The target was a DUF7673 family protein from Shimia thalassica.

Target sequence: MSKRTLMNNLNLEKISHRTTVQNSYDSLYEFAVRHDTPSSRVAGDVILATYNSETFKFDFHEIHSLSTVNIRAVLTILANHLKTREDAVEYLSEDQIDRLKVSRGFPAHTEFLQTGCTSEG

Starting minibinder sequence: SERSERYRRRVLAKARAAGIPLSERKIRRIVSIFDILGLDDDEMDAIVILLIGNSDESLRLLARRLQ

Predicted starting complex, target first:
């Protein structure tokens, strides 16, 4: 029964946690790109804040406008980011992140010459 | 419950470290959010500061939404 998959509880917990974080990023990303509403912008802003917190910020109070699933997703990715220092690039592709950046007026594939957030809440 | 009491102790420790007084009502609401989310201690410690900065009403609404 013991396999090379490392079936101990610690390995299973790591896989479960990474999957939970991945699903949370996926849920927020889908909402952010499929809609153009104030709440869908909040979802994208949270993702970008875990990508580059110096450039992208969000108002934590605004998460109340999200669905229950997406509020849970926000808290999950924030907890992971603050605990592990993992960025959104660990879970989303650069093309996905670029889409969020471009929708807010930032250039794709560049972090140079950032002057602040251009979006308004 | 014993889990809720553990969460409570950690919330109080974090608030003390940050110099932020919390009302008993606010503590209960933050603990409720942690219980609903099922966070481990490290995750809880990471986001507690974000929750402490919210009003009692905001936390009440958040806890309701998560249930």
């Amino acid at each position: 029964m013991s396999k090379r998959t490392l079936m101990n509880n610690l390995n299973l917990e790591k896989i479960s946690h990474r999957t939970t974080v991945q699903n949370s990023y996926d849920s927020l990303y889908e909402f952010a790109v499929r809609h153009d509403t104030p709440s869908s912008r909040v979802a994208g802003d949270v993702i970008l804040a875990t990508y580059n917190s110096e450039t992208f910020k969000f108002d934590f109070h605004e998460i109340h406008s999200l669905s229950t699933v997406n509020i849970r997703a926000v808290l999950t990715i924030l907890a992971n980011h603050l605990k592990t220092r993992e960025d959104a690039v660990e879970y989303l592709s650069e093309d996905q992140i670029d889409r969020l950046k471009v929708s807010r007026g930032f250039p794709a594939h560049t972090e140079f010459l950032q002057t602040g957030c251009t979006s308004e809440g | 419950s014993e889990r809720s009491e553990r969460y409570r102790r950690r919330v109080l420790a974090k608030a003390r470290a940050a110099g932020i007084p919390l009302s008993e009502r606010k503590i209960r609401r933050i603990v409720s959010i942690f219980d609903i989310l099922g966070l481990d201690d490290d995750e809880m410690d990471a986001i507690v500061i974000l929750l402490i900065g919210n009003s009692d009403e905001s936390l009440r609404l958040l806890a309701r939404r998560l249930q």

Every structure described here, and every gain, loss or lack of change in binding, was a computational estimate rather than a measurement.

## Mutant 1

The I36M/I47P/R65M mutant of the binder was predicted to lose affinity. Neither it nor the starting sequence could be placed reliably on the target, so no contacts could be compared. Proline lacks the backbone NH needed for helical hydrogen bonding, and I47P may have disturbed the binder's helix 3. The starting sequence remained the working design.

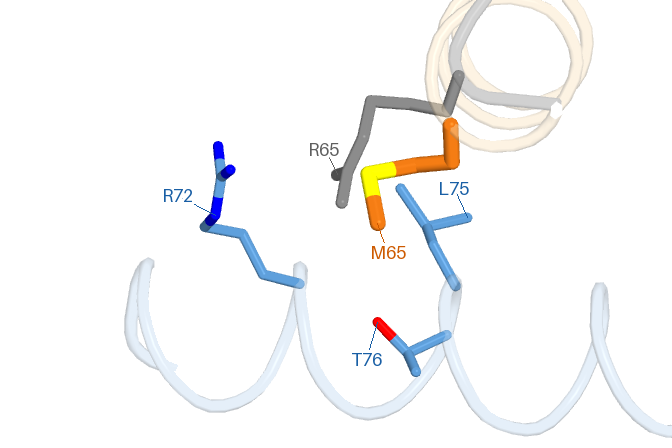
The R65M swap near target R72, L75 and T76, with the designs superimposed and, as in all close-ups, the old side chain gray, the new one orange and target residues blue. Each close-up shows one of several predicted models, with close polar atoms joined by dashes; the text follows the consensus of the predictions, so the two can differ.

## Mutant 2

With D35E/G53A/S58D engineered into the binder, the target was expected to find it an essentially unchanged partner. The swaps lengthened an acid in helix 2, added a methyl group in helix 3 and introduced a negative charge in helix 4. The binding mode stayed uncertain, and the working design was kept.

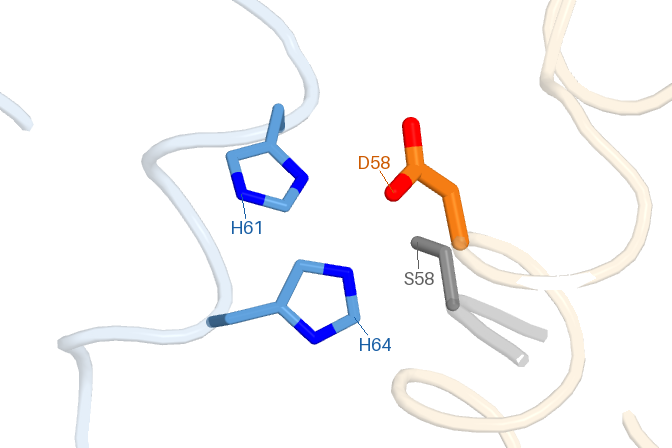
The S58D swap with target H61 and H64.

## Mutant 3

The affinity of L37K/A46S/L50F was estimated to be lower than that of the working design. Two nonpolar side chains became charged or polar, and a leucine became aromatic. With no dependable model of the complex, the loss could not be traced to any of them, and all were dropped.

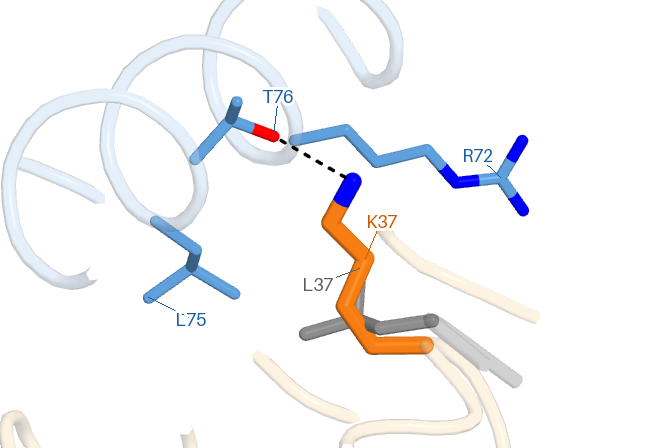
The L37K swap with target R72, L75 and T76.

## Mutant 4

For E43Y/S58A/R65Y, the computed verdict was detrimental. Tyrosines replaced charged residues in the binder's helices 3 and 4, while position 58 lost its hydroxyl. The added aromatic surface brought no well-defined interface, and the mutant was set aside.

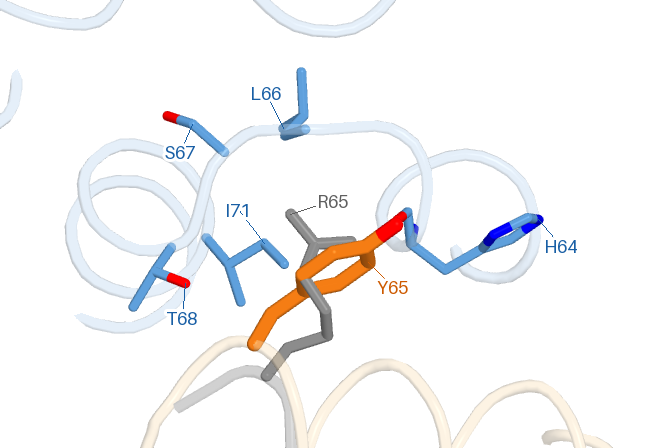
The R65Y swap with target H64, L66, S67, T68 and I71.

## Mutant 5

Making I33L/R65W/L66E was predicted to compromise binding. Alongside a conservative swap in helix 2, it put a bulky ring and an acid next to each other near the end of helix 4. The binder's position on the target remained unresolved, leaving the loss unexplained and the working design unchanged.

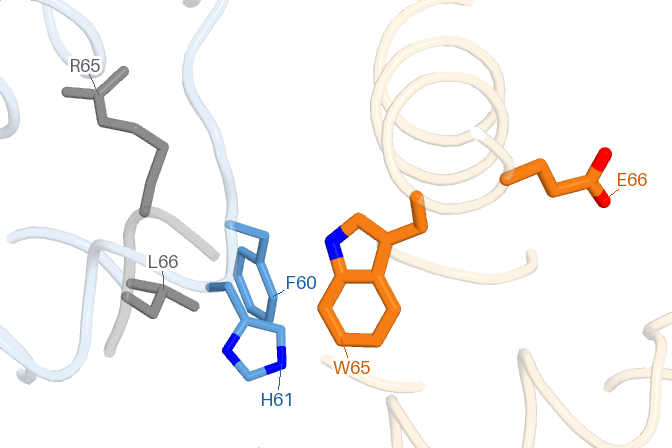
The R65W/L66E swaps near target F60 and H61, with the designs superimposed.

## Mutant 6

The N54Y/L62S mutant lost affinity in the prediction. It placed an aromatic ring in the loop between the binder's helices 3 and 4 and replaced a helix 4 leucine with a small polar residue. There were no trustworthy contacts to interpret, and neither swap was kept.

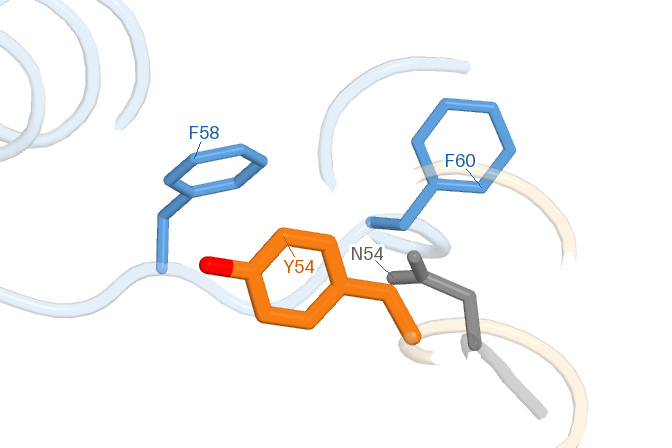
The N54Y swap near target F58 and F60, with the designs superimposed.

## Mutant 7

Given A46F/L50Y/L62F, the binder was expected to be a looser partner for the target. All three swaps installed aromatic rings in helices 3 and 4, yet no convincing complex emerged. Hydrophobic bulk alone was apparently not enough, and the working design stood.

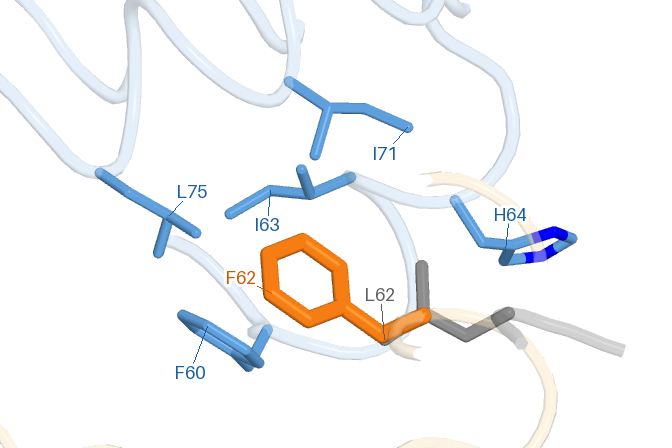
The L62F swap with target F60, I63, H64, I71 and L75.

## Mutant 8

The estimated affinity of I33N/D42N/R65K fell below that of the working design. The swaps made a helix 2 position polar, neutralized an acid in helix 3 and exchanged one base for another in helix 4. The docking was still too uncertain to suggest a cause, and the mutant was discarded.

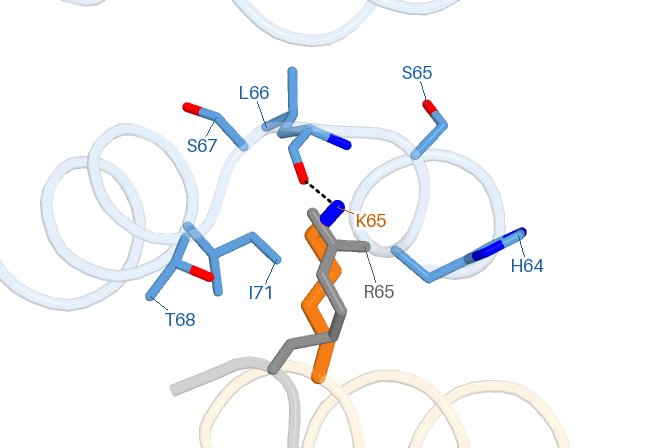
The R65K swap with target H64, S65, L66, S67, T68 and I71.

## Mutant 9

The computed verdict on D42G/I47L/L51F was strongly beneficial. Where there had been no reliable binding mode, the binder's helix 3 now lay against a largely nonpolar patch of the target. Binder L47 nestled against target L75, L78 and A79, binder F51 met target F60 and L75, and binder G42 just grazed target K83.

Leucine branches farther from the backbone than isoleucine and may have fitted this patch better, while the phenylalanine ring offered a broad surface to an aromatic and an aliphatic neighbor. Because the swaps arrived together, none could take sole credit. This mutant became the working design.

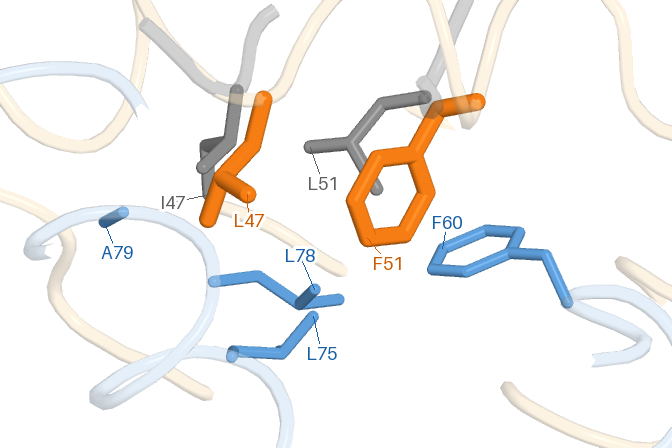
The I47L/L51F swaps with target F60, L75, L78 and A79.

## Mutant 10

Adding E43D/S58T was predicted to improve binding. In helix 3, binder E43 had only brushed target A79 and K83, whereas the shorter D43 rested against A79 and formed a salt bridge with K83. In helix 4, binder S58 had touched target H61. T58 kept that contact, hydrogen-bonded to the histidine and also reached target F60. Nearby, binder L62 traded target I63 for F60.

The shorter acid plausibly held its charge in a better place, and threonine supplied both a hydroxyl and a methyl group where polar and nonpolar target surfaces met. Either swap could have produced the gain, and both entered the working design.

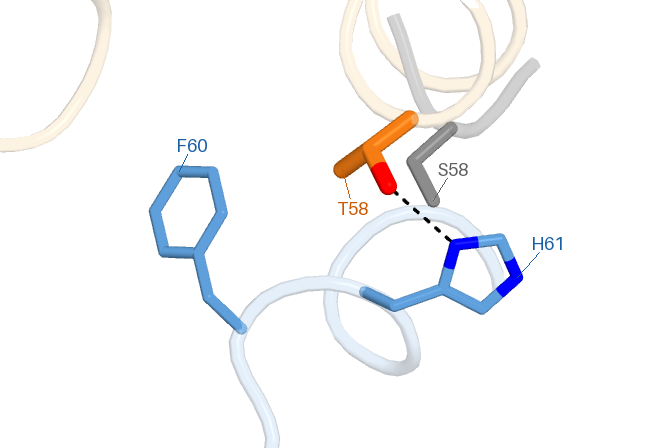
The S58T swap with target F60 and H61.

## Mutant 11

The E2A/L50I/N54R mutant was predicted to keep about the same affinity. Binder position 2, in helix 1, made no persistent target contact with either side chain. Binder I50 in helix 3 and R54 in the following loop both leaned on target F60, as leucine and asparagine had done. With no advantage evident, the working design was retained.

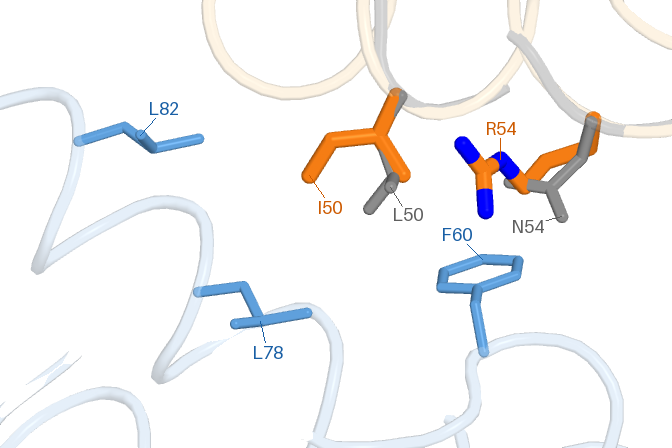
The L50I/N54R swaps with target F60, L78 and L82.

## Mutant 12

With L37A/A46G/F51E built in, the target was expected to find the binder a far looser partner. In the working design, binder L37 of helix 2 lay against target R72 and L75, with its backbone hydrogen-bonded to R72. Binder A46 touched target A79 and K83, and binder F51 covered target F60 and L75.

The mutant no longer had a defined position on the target. Trimming two nonpolar side chains and presenting a carboxylate to a hydrophobic patch probably undermined the interface, and glycine may also have loosened helix 3. The swaps were rejected together.

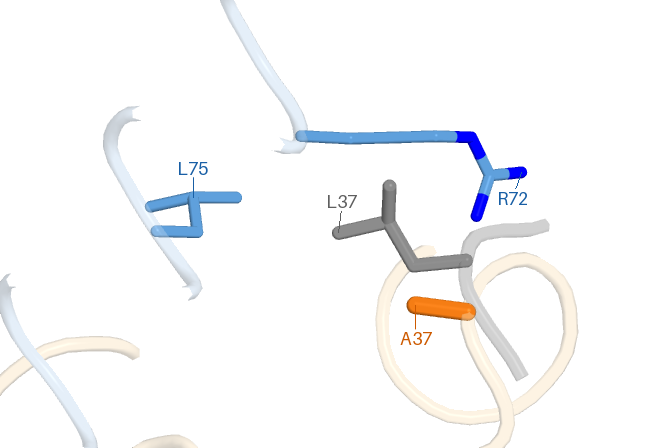
The L37A swap near target R72 and L75, with the designs superimposed.

## Mutant 13

The affinity of L50I/N54R was estimated to be close to that of the working design. Both binder positions again kept their contact with target F60. Isoleucine preserved the size and nonpolar character of leucine, and arginine's long aliphatic stem can lie along a ring. The similar result with and without E2A suggested that position 2 mattered little. The working design did not change.

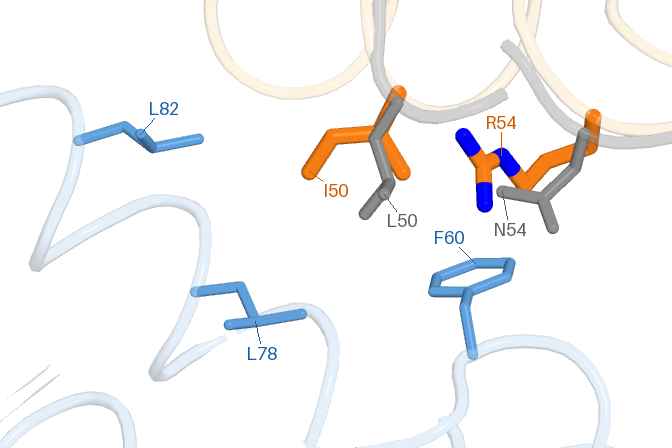
The L50I/N54R swaps with target F60, L78 and L82.

## Mutant 14

For L37W/F51L, the predicted effect was severely detrimental. Binder W37 still touched target R72 and L75 and reached T76, but the backbone hydrogen bonds from binder positions 36 and 37 to R72 disappeared. Binder L51 retained target F60 but no longer reached L75. Binder L62 also lost target I71, although the backbone of binder R65 gained a hydrogen bond to target T68.

The large indole may have pushed helix 2 out of hydrogen-bonding position, and leucine may have been too small to span F60 and L75. Their shares of the loss could not be separated, and neither was carried forward.

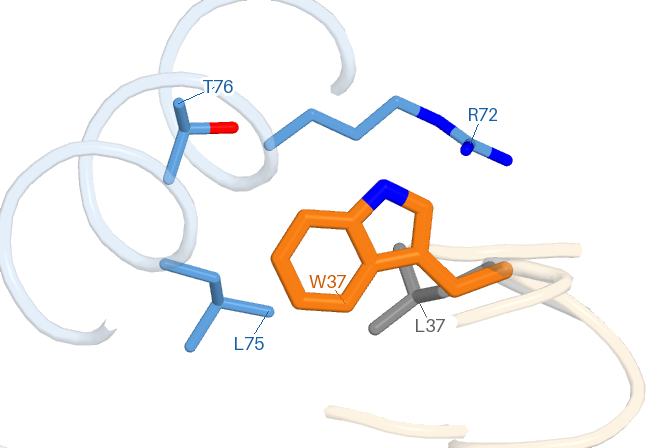
The L37W swap with target R72, L75 and T76.

## Mutant 15

Introducing L47F/F51Y/N54E was predicted to compromise binding badly. Binder L47 had fitted against target L75, L78 and A79, with binder F51 and N54 both touching target F60, but the mutant could not be docked with any certainty. A ring at 47 may have crowded the interface, and a hydroxyl at 51 or an acid at 54 may have been costly to shield from water. The working design was kept.

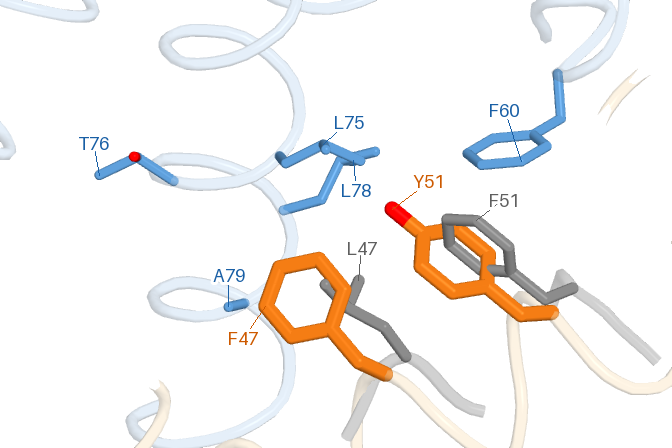
The L47F/F51Y swaps with target F60, L75, T76, L78 and A79.

## Mutant 16

The L47I/L61M mutant lost affinity in the model. The swapped residues kept their partners: target L75, L78 and A79 for binder position 47, and target H64 for binder position 61 in helix 4. However, binder T58 and L62 both slipped off target F60, and L62 picked up target I63.

A change in side-chain shape at either site may have shifted helix 4. The result was consistent with a preference for leucine at 47, without isolating it, and both leucines stayed in the working design.

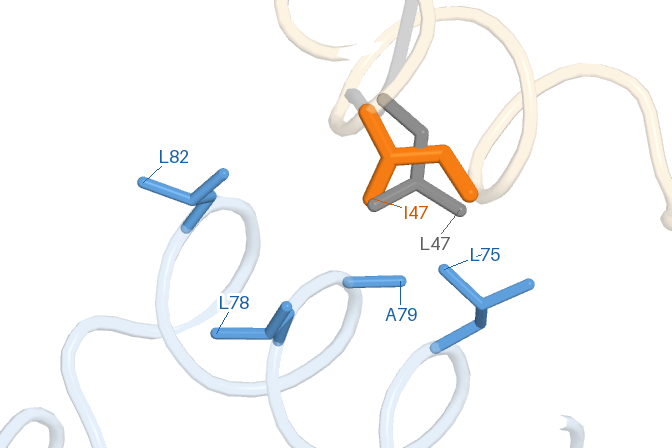
The L47I swap with target L75, L78, A79 and L82.

## Mutant 17

With I36V/L62I in place, the binder was expected to be much the same partner for the target. Binder position 36 kept its hydrogen bond to target R72, which used the backbone and so needed no particular side chain. Binder I62 held on to target F60 while exchanging I71 for I63 and H64. Binder R65 gained hydrogen bonds to the backbone of target H64 and, through its own backbone, to target T68. These changes seemed to balance out, and the swaps were not adopted.

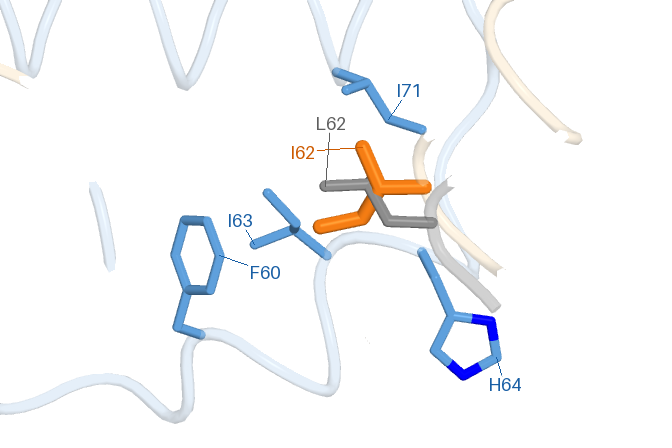
The L62I swap with target F60, I63, H64 and I71.

## Mutant 18

The affinity of N54V/T58S/L61I was estimated to be lower than the working design's. Binder V54 still touched target F60, and binder I61 still touched target H64. Binder S58 hydrogen-bonded to target H61 and H64 but lacked threonine's close packing with F60 and H61.

Elsewhere, binder R65 gained a hydrogen bond to the backbone of target H64, binder I36 lost its bond to target R72, and binder L62 and L66 both left target I71. The new polar contacts apparently did not repay these losses, and the mutant was dropped.

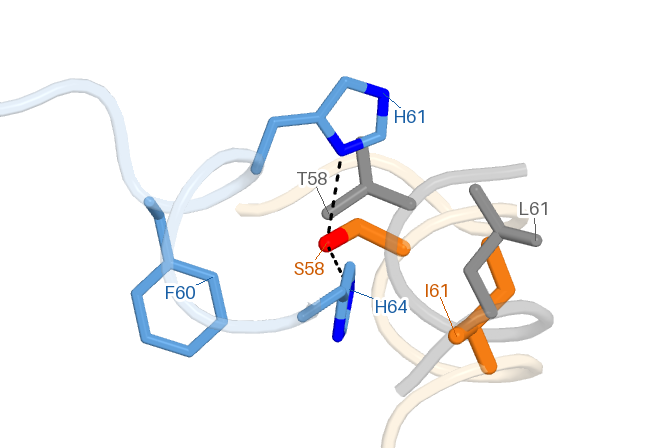
The T58S/L61I swaps with target F60, H61 and H64.

## Mutant 19

The computed verdict on G42R/N54D was strongly detrimental. Binder G42 had sat at the edge of target K83 and binder N54 against target F60, but the mutant had no reliable binding mode. Arginine may have brought bulk and like charge too near the lysine. Aspartate may have been unwelcome beside the ring, which would agree with the loss that accompanied N54E, though neither acid was tested alone. Both swaps were rejected.

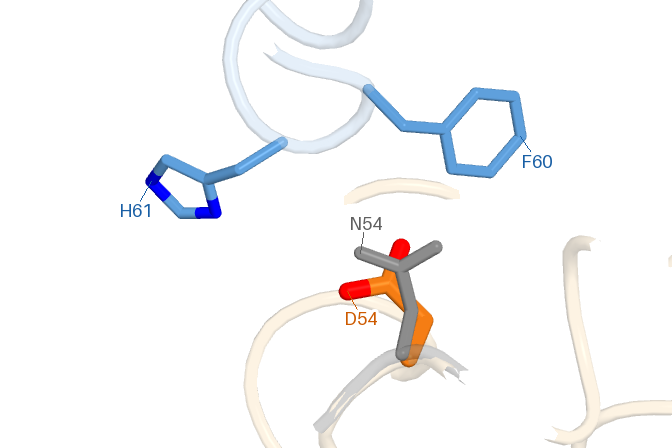
The N54D swap with target F60 and H61.

## What the target favored

The best design overall was mutant 10, which carried D42G/E43D/I47L/L51F/S58T. It was predicted to bind far better than the starting sequence, with a confidently modelled interface.

Final sequence: SERSERYRRRVLAKARAAGIPLSERKIRRIVSIFDILGLDDGDMDALVILFIGNSDETLRLLARRLQ

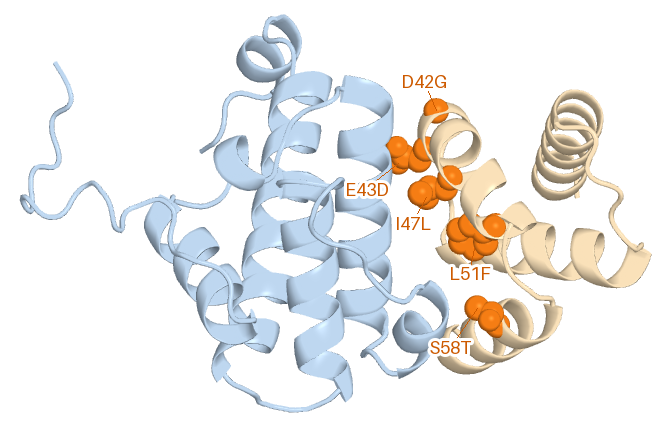
The final complex, with the target pale blue, the binder pale orange and side chains that differ from the start as orange spheres.

The predictions favored a closely fitted nonpolar core from the binder's helix 3: leucine at 47 against target L75, L78 and A79, phenylalanine at 51 across target F60 and L75, and alanine at 46 beside target A79 and K83. Leucine or isoleucine served at 50, and asparagine or arginine at 54, both against target F60. Near target K83, the favored arrangement was glycine at 42 and a salt-bridging aspartate at 43.

On one flank, the models favored leucine at binder position 37, with the backbone of 36 and 37 hydrogen-bonded to target R72. On the other, they favored threonine at 58 against target F60 and H61, leucine at 61 against target H64, and a branched aliphatic residue at 62 against F60. Binder R65 and L66 covered target I71, with R65 also bonding to the backbone of target L66.

Most swaps were tested in groups, so the warnings were provisional. The predictions argued against much smaller or larger residues at binder position 37, a smaller or more polar one at 51, a ring at 47, an acid at 54 and a bulky base at 42. Overall, they favored keeping target F60 and L75 covered by well-fitted nonpolar side chains, with polar partners for target H61, R72 and K83 around them.